Editing a nanobody against a thiamine biosynthesis protein

The target was a thiamine biosynthesis protein from Bacteroidota, or possibly one domain of it.

Target sequence: MITVNVNNQNHFFSQPVGLLELLEHLDVENSGIAVAINNQVISKTLWSETVLENGSQVLIIQAAQGG

Starting nanobody, numbered sequentially along the chain: QVQLVETGGGLVQPGGSLRLSCTASGFTLRDAHSRWVRQAPGKGLEWLSGIGSKTGIETYADSVKGRFTISRDNAKNTLYLQMNSLQPDDTAVYFCAAAVTDRGLGSPSKRKTRYWGQGTQVTVSS

Structure prediction before any mutation:
């Protein structure tokens, strides 16, 4: 079981989880957001290969709210 | 046509256990991201736990980690929440929810449809 902090709230996963699956669990739309892990913004092209480690600090940031 | 039906709620003493069931019809639960959410009296919705569609990866909120266990029985198309060490603060209406993404392999267009049950009351009181 691993602990991932998302926007200052802990989430506990039964096994290591990829970034895309994290977003699915949180019901977060992939468009219009940015993601930082441990204070490093992760390029969207890298999301599919990014795996979260125990203790990862994830910040999900709403991008501009353009209509 | 699509339905989620929660059962198993009721009155239980502090320290007790209860297992909620959520039976899906009209779609295959293994193909959905499924979750449990609750609403205590006078409060907003609180997400509790989820289970990944194909991966089966379980996730838990801090408030229920170690006490609640999510599981899925694909043969019965049923999602479960085993709740142990219940406390009065766990009193709430518990909802089953699922999200189904309707698209082909590699589709540029994703459409997510969200389904909710009507909820089941859990009351923890001595």
């Amino acid at each position: 079981m691993i602990t991932v902090n998302v926007n200052n709230q802990n989430h506990f996963f039964s096994q290591p989880v990829g970034l895309l699956e994290l977003l699915e669990h949180l019901d977060v739309e992939n468009s219009g957001i940015a993601v930082a892990i441990n204070n490093q913004v992760i390029s969207k092209t890298l999301w599919s290969e990014t795996v979260l480690e125990n203790g990862s600090q994830v910040l999900i940031i709403q991008a501009a709210q353009g209509g | 046509q699509v339905q989620l039906v929660e059962t198993g709620g009721g009155l239980v003493q502090p320290g007790g256990s209860l297992r909620l069931s959520c039976t899906a019809s009209g779609f295959t639960l293994r193909d959905a991201h499924s979750r449990w959410v609750r609403q205590a009296p006078g409060k907003g919705l609180e997400w509790l736990s989820g289970i990944g569609s194909k991966t089966g990866i379980e996730t838990y909120a801090d408030s229920v980690k170690g006490r609640f266990t999510i599981s899925r029985d694909n043969a019965k198309n049923t999602l479960y929440l085993q709740m142990n060490s219940l406390q009065p603060d766990d009193t709430a209406v518990y909802f089953c929810a699922a999200a189904v993404t309707d698209r082909g392999l590699g589709s540029p267009s994703k459409r997510k449809t969200r389904y909710w049950g009507q909820g089941t009351q859990v009351t923890v009181s001595s």

Every structure and every effect on binding described here was computed, and none was measured in an experiment.

Step 1. K110N performed about as well in silico as the starting design, which stayed the reference, meaning the best design so far. Neither lysine nor asparagine at this CDR3 position kept a lasting contact with the target, so the charge apparently contributed little.

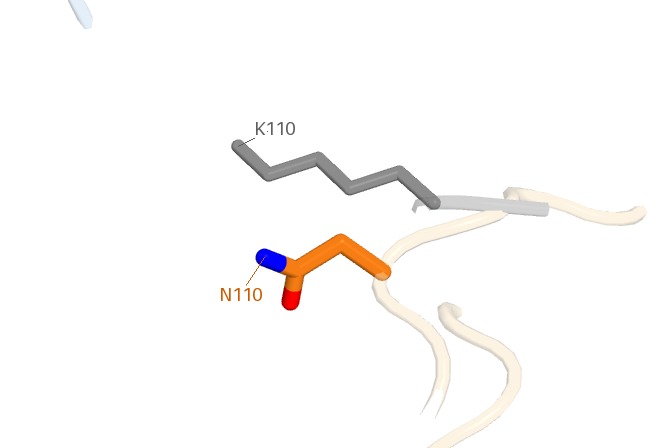
K110N, with the old side chain gray and the new one orange; target residues, blue in close-ups, are too distant to appear here. Here and below, any dashes link polar atoms that lie close in one sampled model; the text counts only contacts that most of the models share.

Step 2. R35->K + G50->S + K112->N underperformed the reference in silico. R35 in CDR1 had formed a salt bridge with target D27, K112 in CDR3 had paired with target E24 and D27, and G50 in CDR2 had grazed target H25. The variant could not be placed reliably, so weakened charge pairing is only a possible cause.

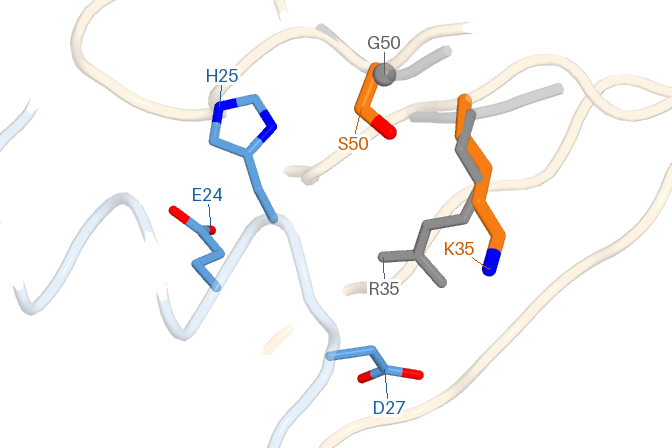
R35K and G50S, with target E24, H25 and D27.

Step 3. T59->A + K110->N + K112->R outperformed the reference in silico and replaced it. In CDR2, A59 gave up threonine's hydrogen bond to the backbone of target F12 but still rested against target F13 and H25. R112 kept the salt bridge to target D27 and traded the one to E24 for a hydrogen bond to the V28 backbone, a pairing that suits arginine's several hydrogen-bond donors. N110 now bonded to target S31, and binder I57 reached target E21. Since the edit at 110 had been neutral alone, the gain probably needed at least one of the others.

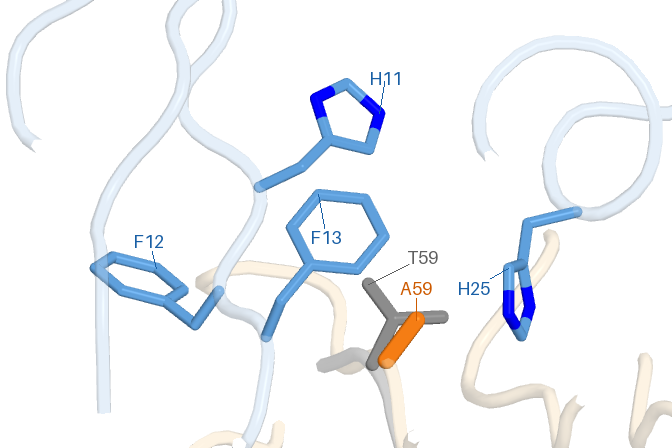
T59A, with target H11, F12, F13 and H25.

Step 4. With A59->T + G104->L, the design underperformed in silico. Threonine recovered its hydrogen bond to target F12, while CDR3 position 104 lost a glancing contact with target E24. Either edit could have been responsible, but an extra hydrogen bond did not guarantee a better design.

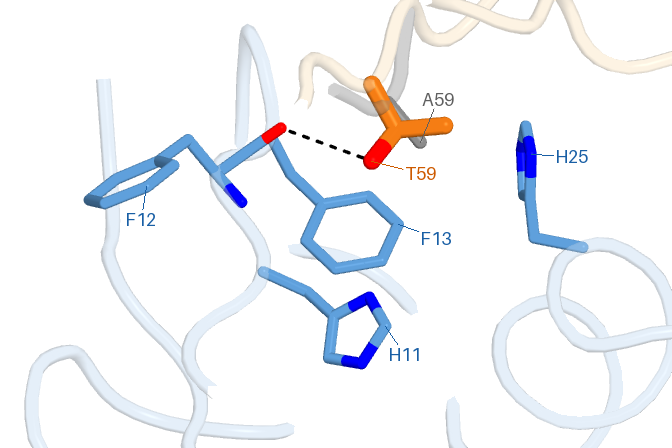
A59T, with target H11, F12, F13 and H25.

Step 5. G50->Y + G106->M + N110->K underperformed by a wide margin in silico. In the reference, G50 lay just beside target H25, N110 bonded to target S31, and G106 in CDR3 had no stable partner. The variant's position was uncertain, though a tyrosine ring may have been too bulky for the space glycine left.

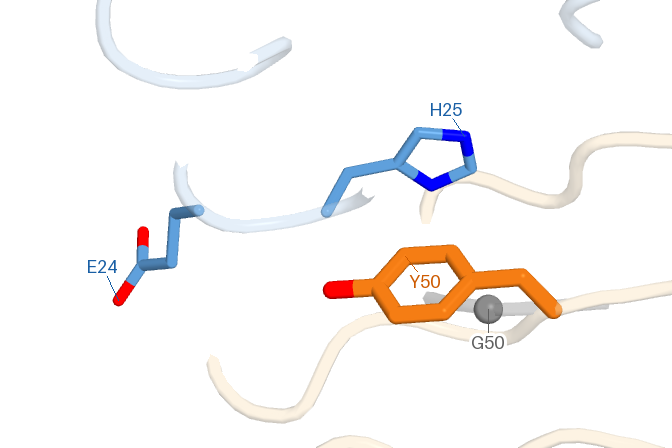
G50Y, with target E24 and H25.

Step 6. The pair E58->D + R112->S underperformed the reference in silico. D58 in CDR2 preserved the backbone hydrogen bonds to target S14 and added another bond to it. The short, neutral S112, however, lost arginine's links to target D27 and V28, which probably outweighed that addition.

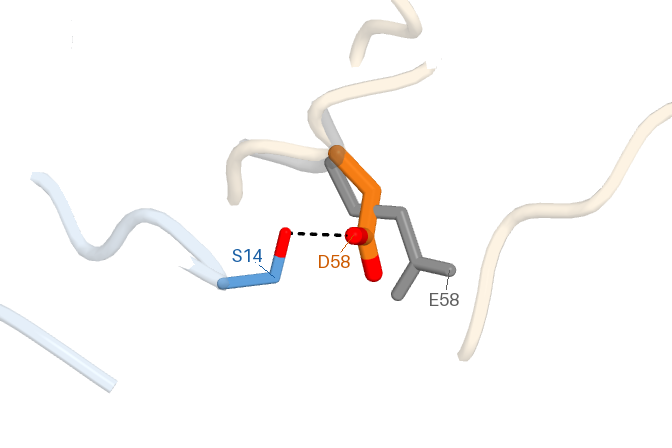
E58D, with target S14.

Step 7. In silico, G52->R + G56->T + E58->Q, all in CDR2, greatly underperformed. G52 had brushed target E21 and H25, G56 had brushed target S14, and E58 had bonded to S14 through its backbone. No dependable structure emerged. Glycine permits tight turns and close approach, and larger residues may have disrupted either.

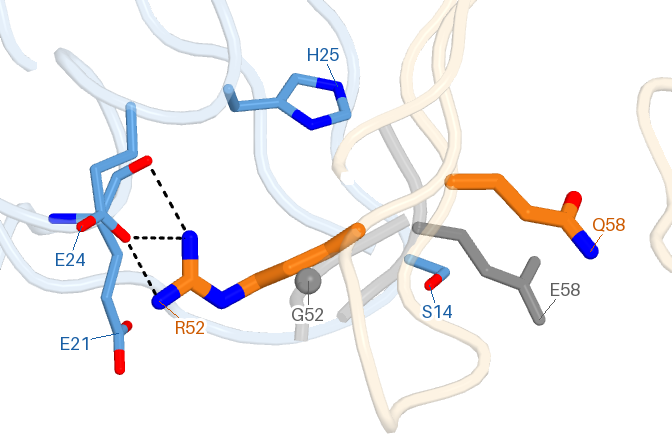
E58Q and G52R, with target S14, E21, E24 and H25.

Step 8. H33->L + V100->I greatly outperformed the reference in silico, and both edits were carried forward. L33 in CDR1 lay against E24 and H25 on the target's helix, just as histidine had, and CDR3 position 100 had no consistent target contact before or after. The contacts do not explain the gain. Leucine may have fitted the helix better, or isoleucine may have steadied the loop.

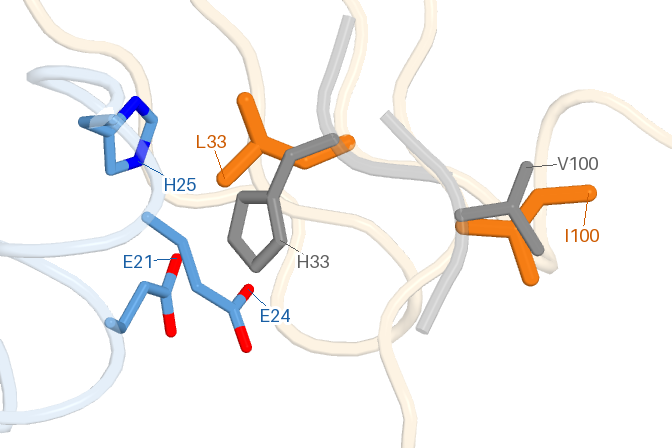
H33L and V100I, with target E21, E24 and H25.

Step 9. The single edit R103->Y outperformed in silico, giving a new reference. Arginine at this CDR3 position had only skimmed target E24. Tyrosine hydrogen-bonded to E24 and settled against target L20, so its hydroxyl and ring appear to suit a patch where acidic and hydrophobic side chains meet. Binder N110 also gained a hydrogen bond to target N30.

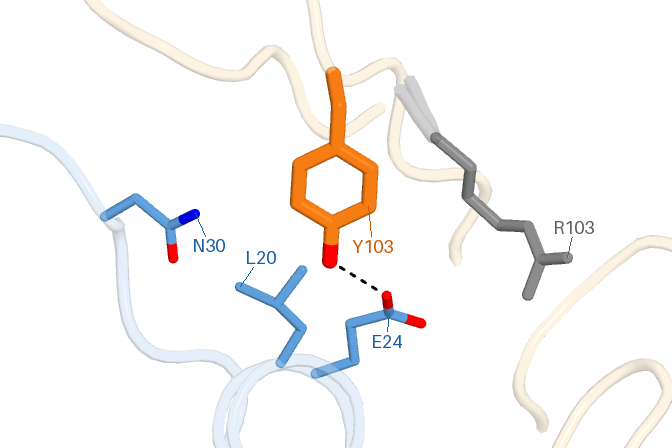
R103Y, with the old binder laid onto the new pose beside target L20, E24 and N30.

Step 10. R35->N + T55->S + R112->W heavily underperformed in silico. Both arginines had formed salt bridges with target D27, and T55 in CDR2 had touched and hydrogen-bonded to target E21. The modelled complex was unreliable, but removing two positive charges from an acidic site is a plausible cause.

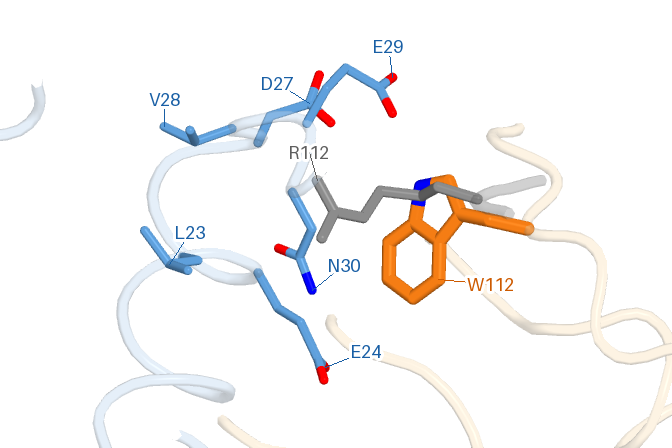
R112W, laid onto the earlier design's pose, with target residues including E24, D27 and V28.

Step 11. N110->E roughly matched the reference in silico and was not kept. Asparagine had contacted and hydrogen-bonded to target N30. Glutamate stayed against N30 and bonded to its backbone, but brought a negative charge near target E29. Any repulsion seems to have been small or offset.

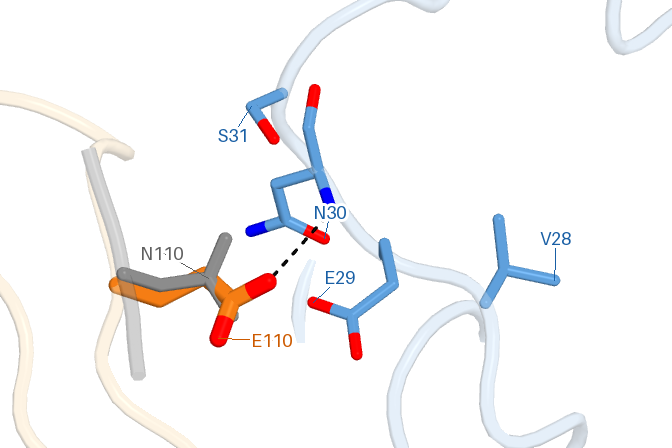
N110E, with target V28, E29, N30 and S31.

Step 12. Combining A59->T + D102->T + N110->E gave a design that underperformed sharply in silico. T59 regained its bond to the target F12 backbone, E110 sat against the like-charged target E29 instead of N30, and CDR3 position 102 still lacked a steady partner. Elsewhere, binder R35 lost its close packing with target D27, and framework W47 lost its contacts with target H25 and L26, suggesting that the interface had shifted.

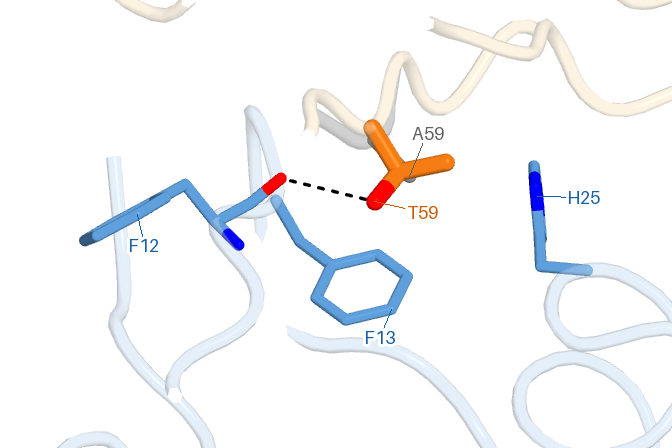
A59T, with target F12, F13 and H25.

Step 13. R35->Y + I57->L + R112->I substantially underperformed the reference in silico. I57 in CDR2 had nestled among target F13, Q15, V17 and E21, and both arginines had paired with target D27. Uncharged replacements cannot form those salt bridges, although without a trustworthy structure the cause remained uncertain.

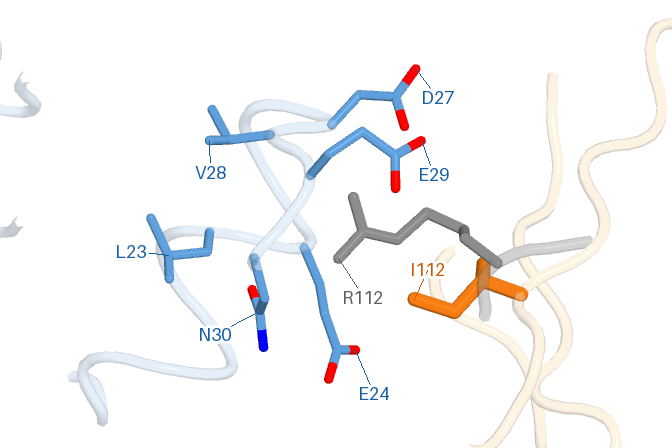
R112I, laid onto the earlier design's pose, with target residues including E24, D27 and V28.

Step 14. With L33->H + G50->Q, the design greatly underperformed in silico. L33 had leaned on target E24 and H25, with G50 just reaching H25. The variant had no clear placement. Losing leucine and crowding the glycine site could each have contributed.

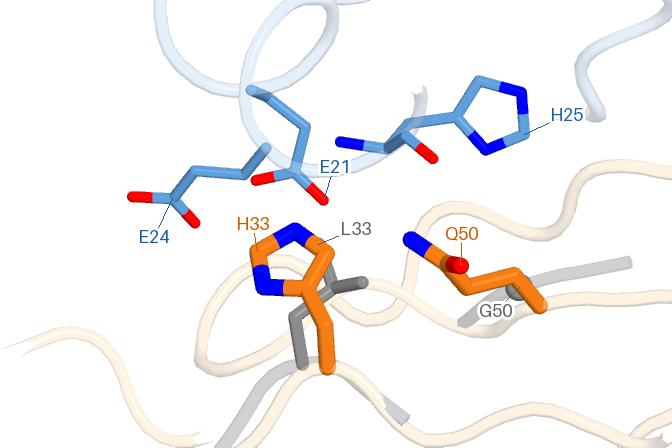
L33H and G50Q, with target E21, E24 and H25.

Step 15. A59->T + N110->E underperformed by a large margin in silico. T59 again bonded to target F12, while E110 left target N30 and only grazed E29. Binder R35 lost both its packing and its salt bridge with target D27, and binder W47 lost its bond to the target H25 backbone. Because N110->E alone had been neutral, this implicates threonine, at least alongside E110. Its larger, branched side chain may have nudged the binder away from those contacts.

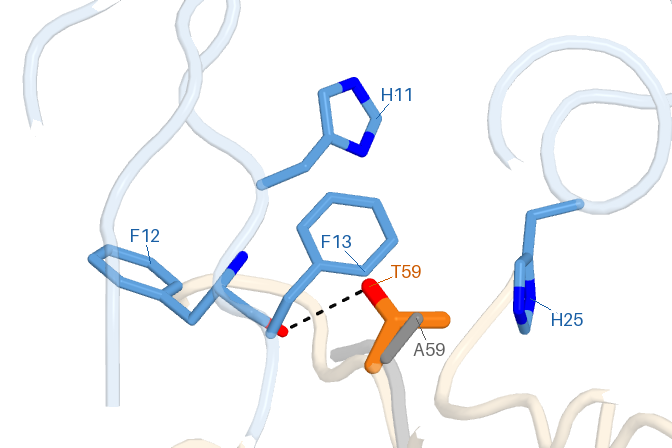
A59T, with target H11, F12, F13 and H25.

Step 16. In silico, I57->F + P108->G + R112->S markedly underperformed. I57 had fitted among target F13, Q15, V17 and E21, R112 had engaged target E24, D27 and V28, and P108 in CDR3 had no lasting contact. The variant's arrangement was unresolved, leaving crowding, a looser loop and lost charge as possible explanations.

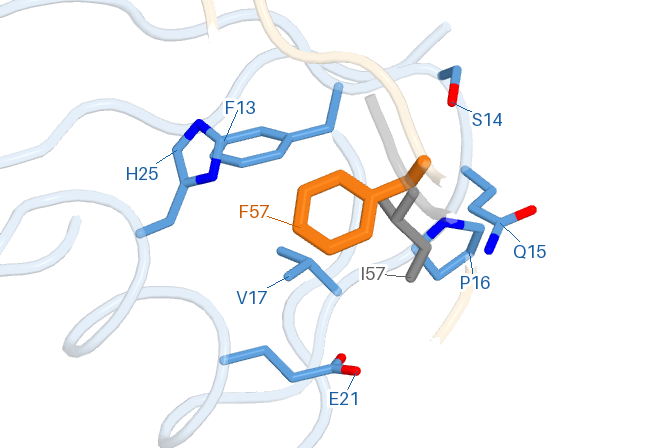
I57F, with target residues including F13, Q15, V17 and E21.

The best design came from step 9 and carried H33->L + T59->A + V100->I + R103->Y + K110->N + K112->R. It far outperformed the start in silico, and its interface was predicted with confidence.

Final sequence: QVQLVETGGGLVQPGGSLRLSCTASGFTLRDALSRWVRQAPGKGLEWLSGIGSKTGIEAYADSVKGRFTISRDNAKNTLYLQMNSLQPDDTAVYFCAAAITDYGLGSPSNRRTRYWGQGTQVTVSS

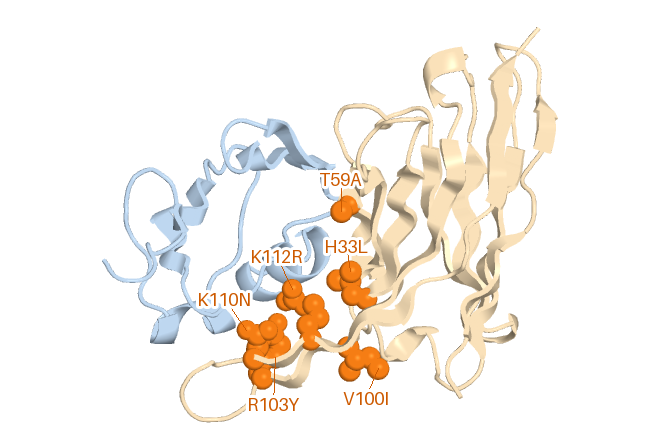
The final complex, with the target pale blue, the binder pale orange and the side chains that differ from the start as orange spheres.

Against this target, the predictions favor positive side chains around target D27, supplied by binder R35, R112 and R114. Along the target's helix they favor tyrosine at binder position 103, the one gain traced to a single edit, and L33 together with I100, while binder T55 and W47 add hydrogen bonds. Beside the target's strand, the backbones of binder E58 and Y60 pair with target S14 and F12, and the favored design has a hydrophobic isoleucine at 57 and a small alanine at 59. Binder position 110 was tolerant when edited alone.

The predictions argue against removing the binder's charges at 35 and 112, enlarging its glycines at 50, 52 and 56, or restoring threonine at 59 for the sake of a hydrogen bond. Those edits always came with others, so their individual costs remain uncertain.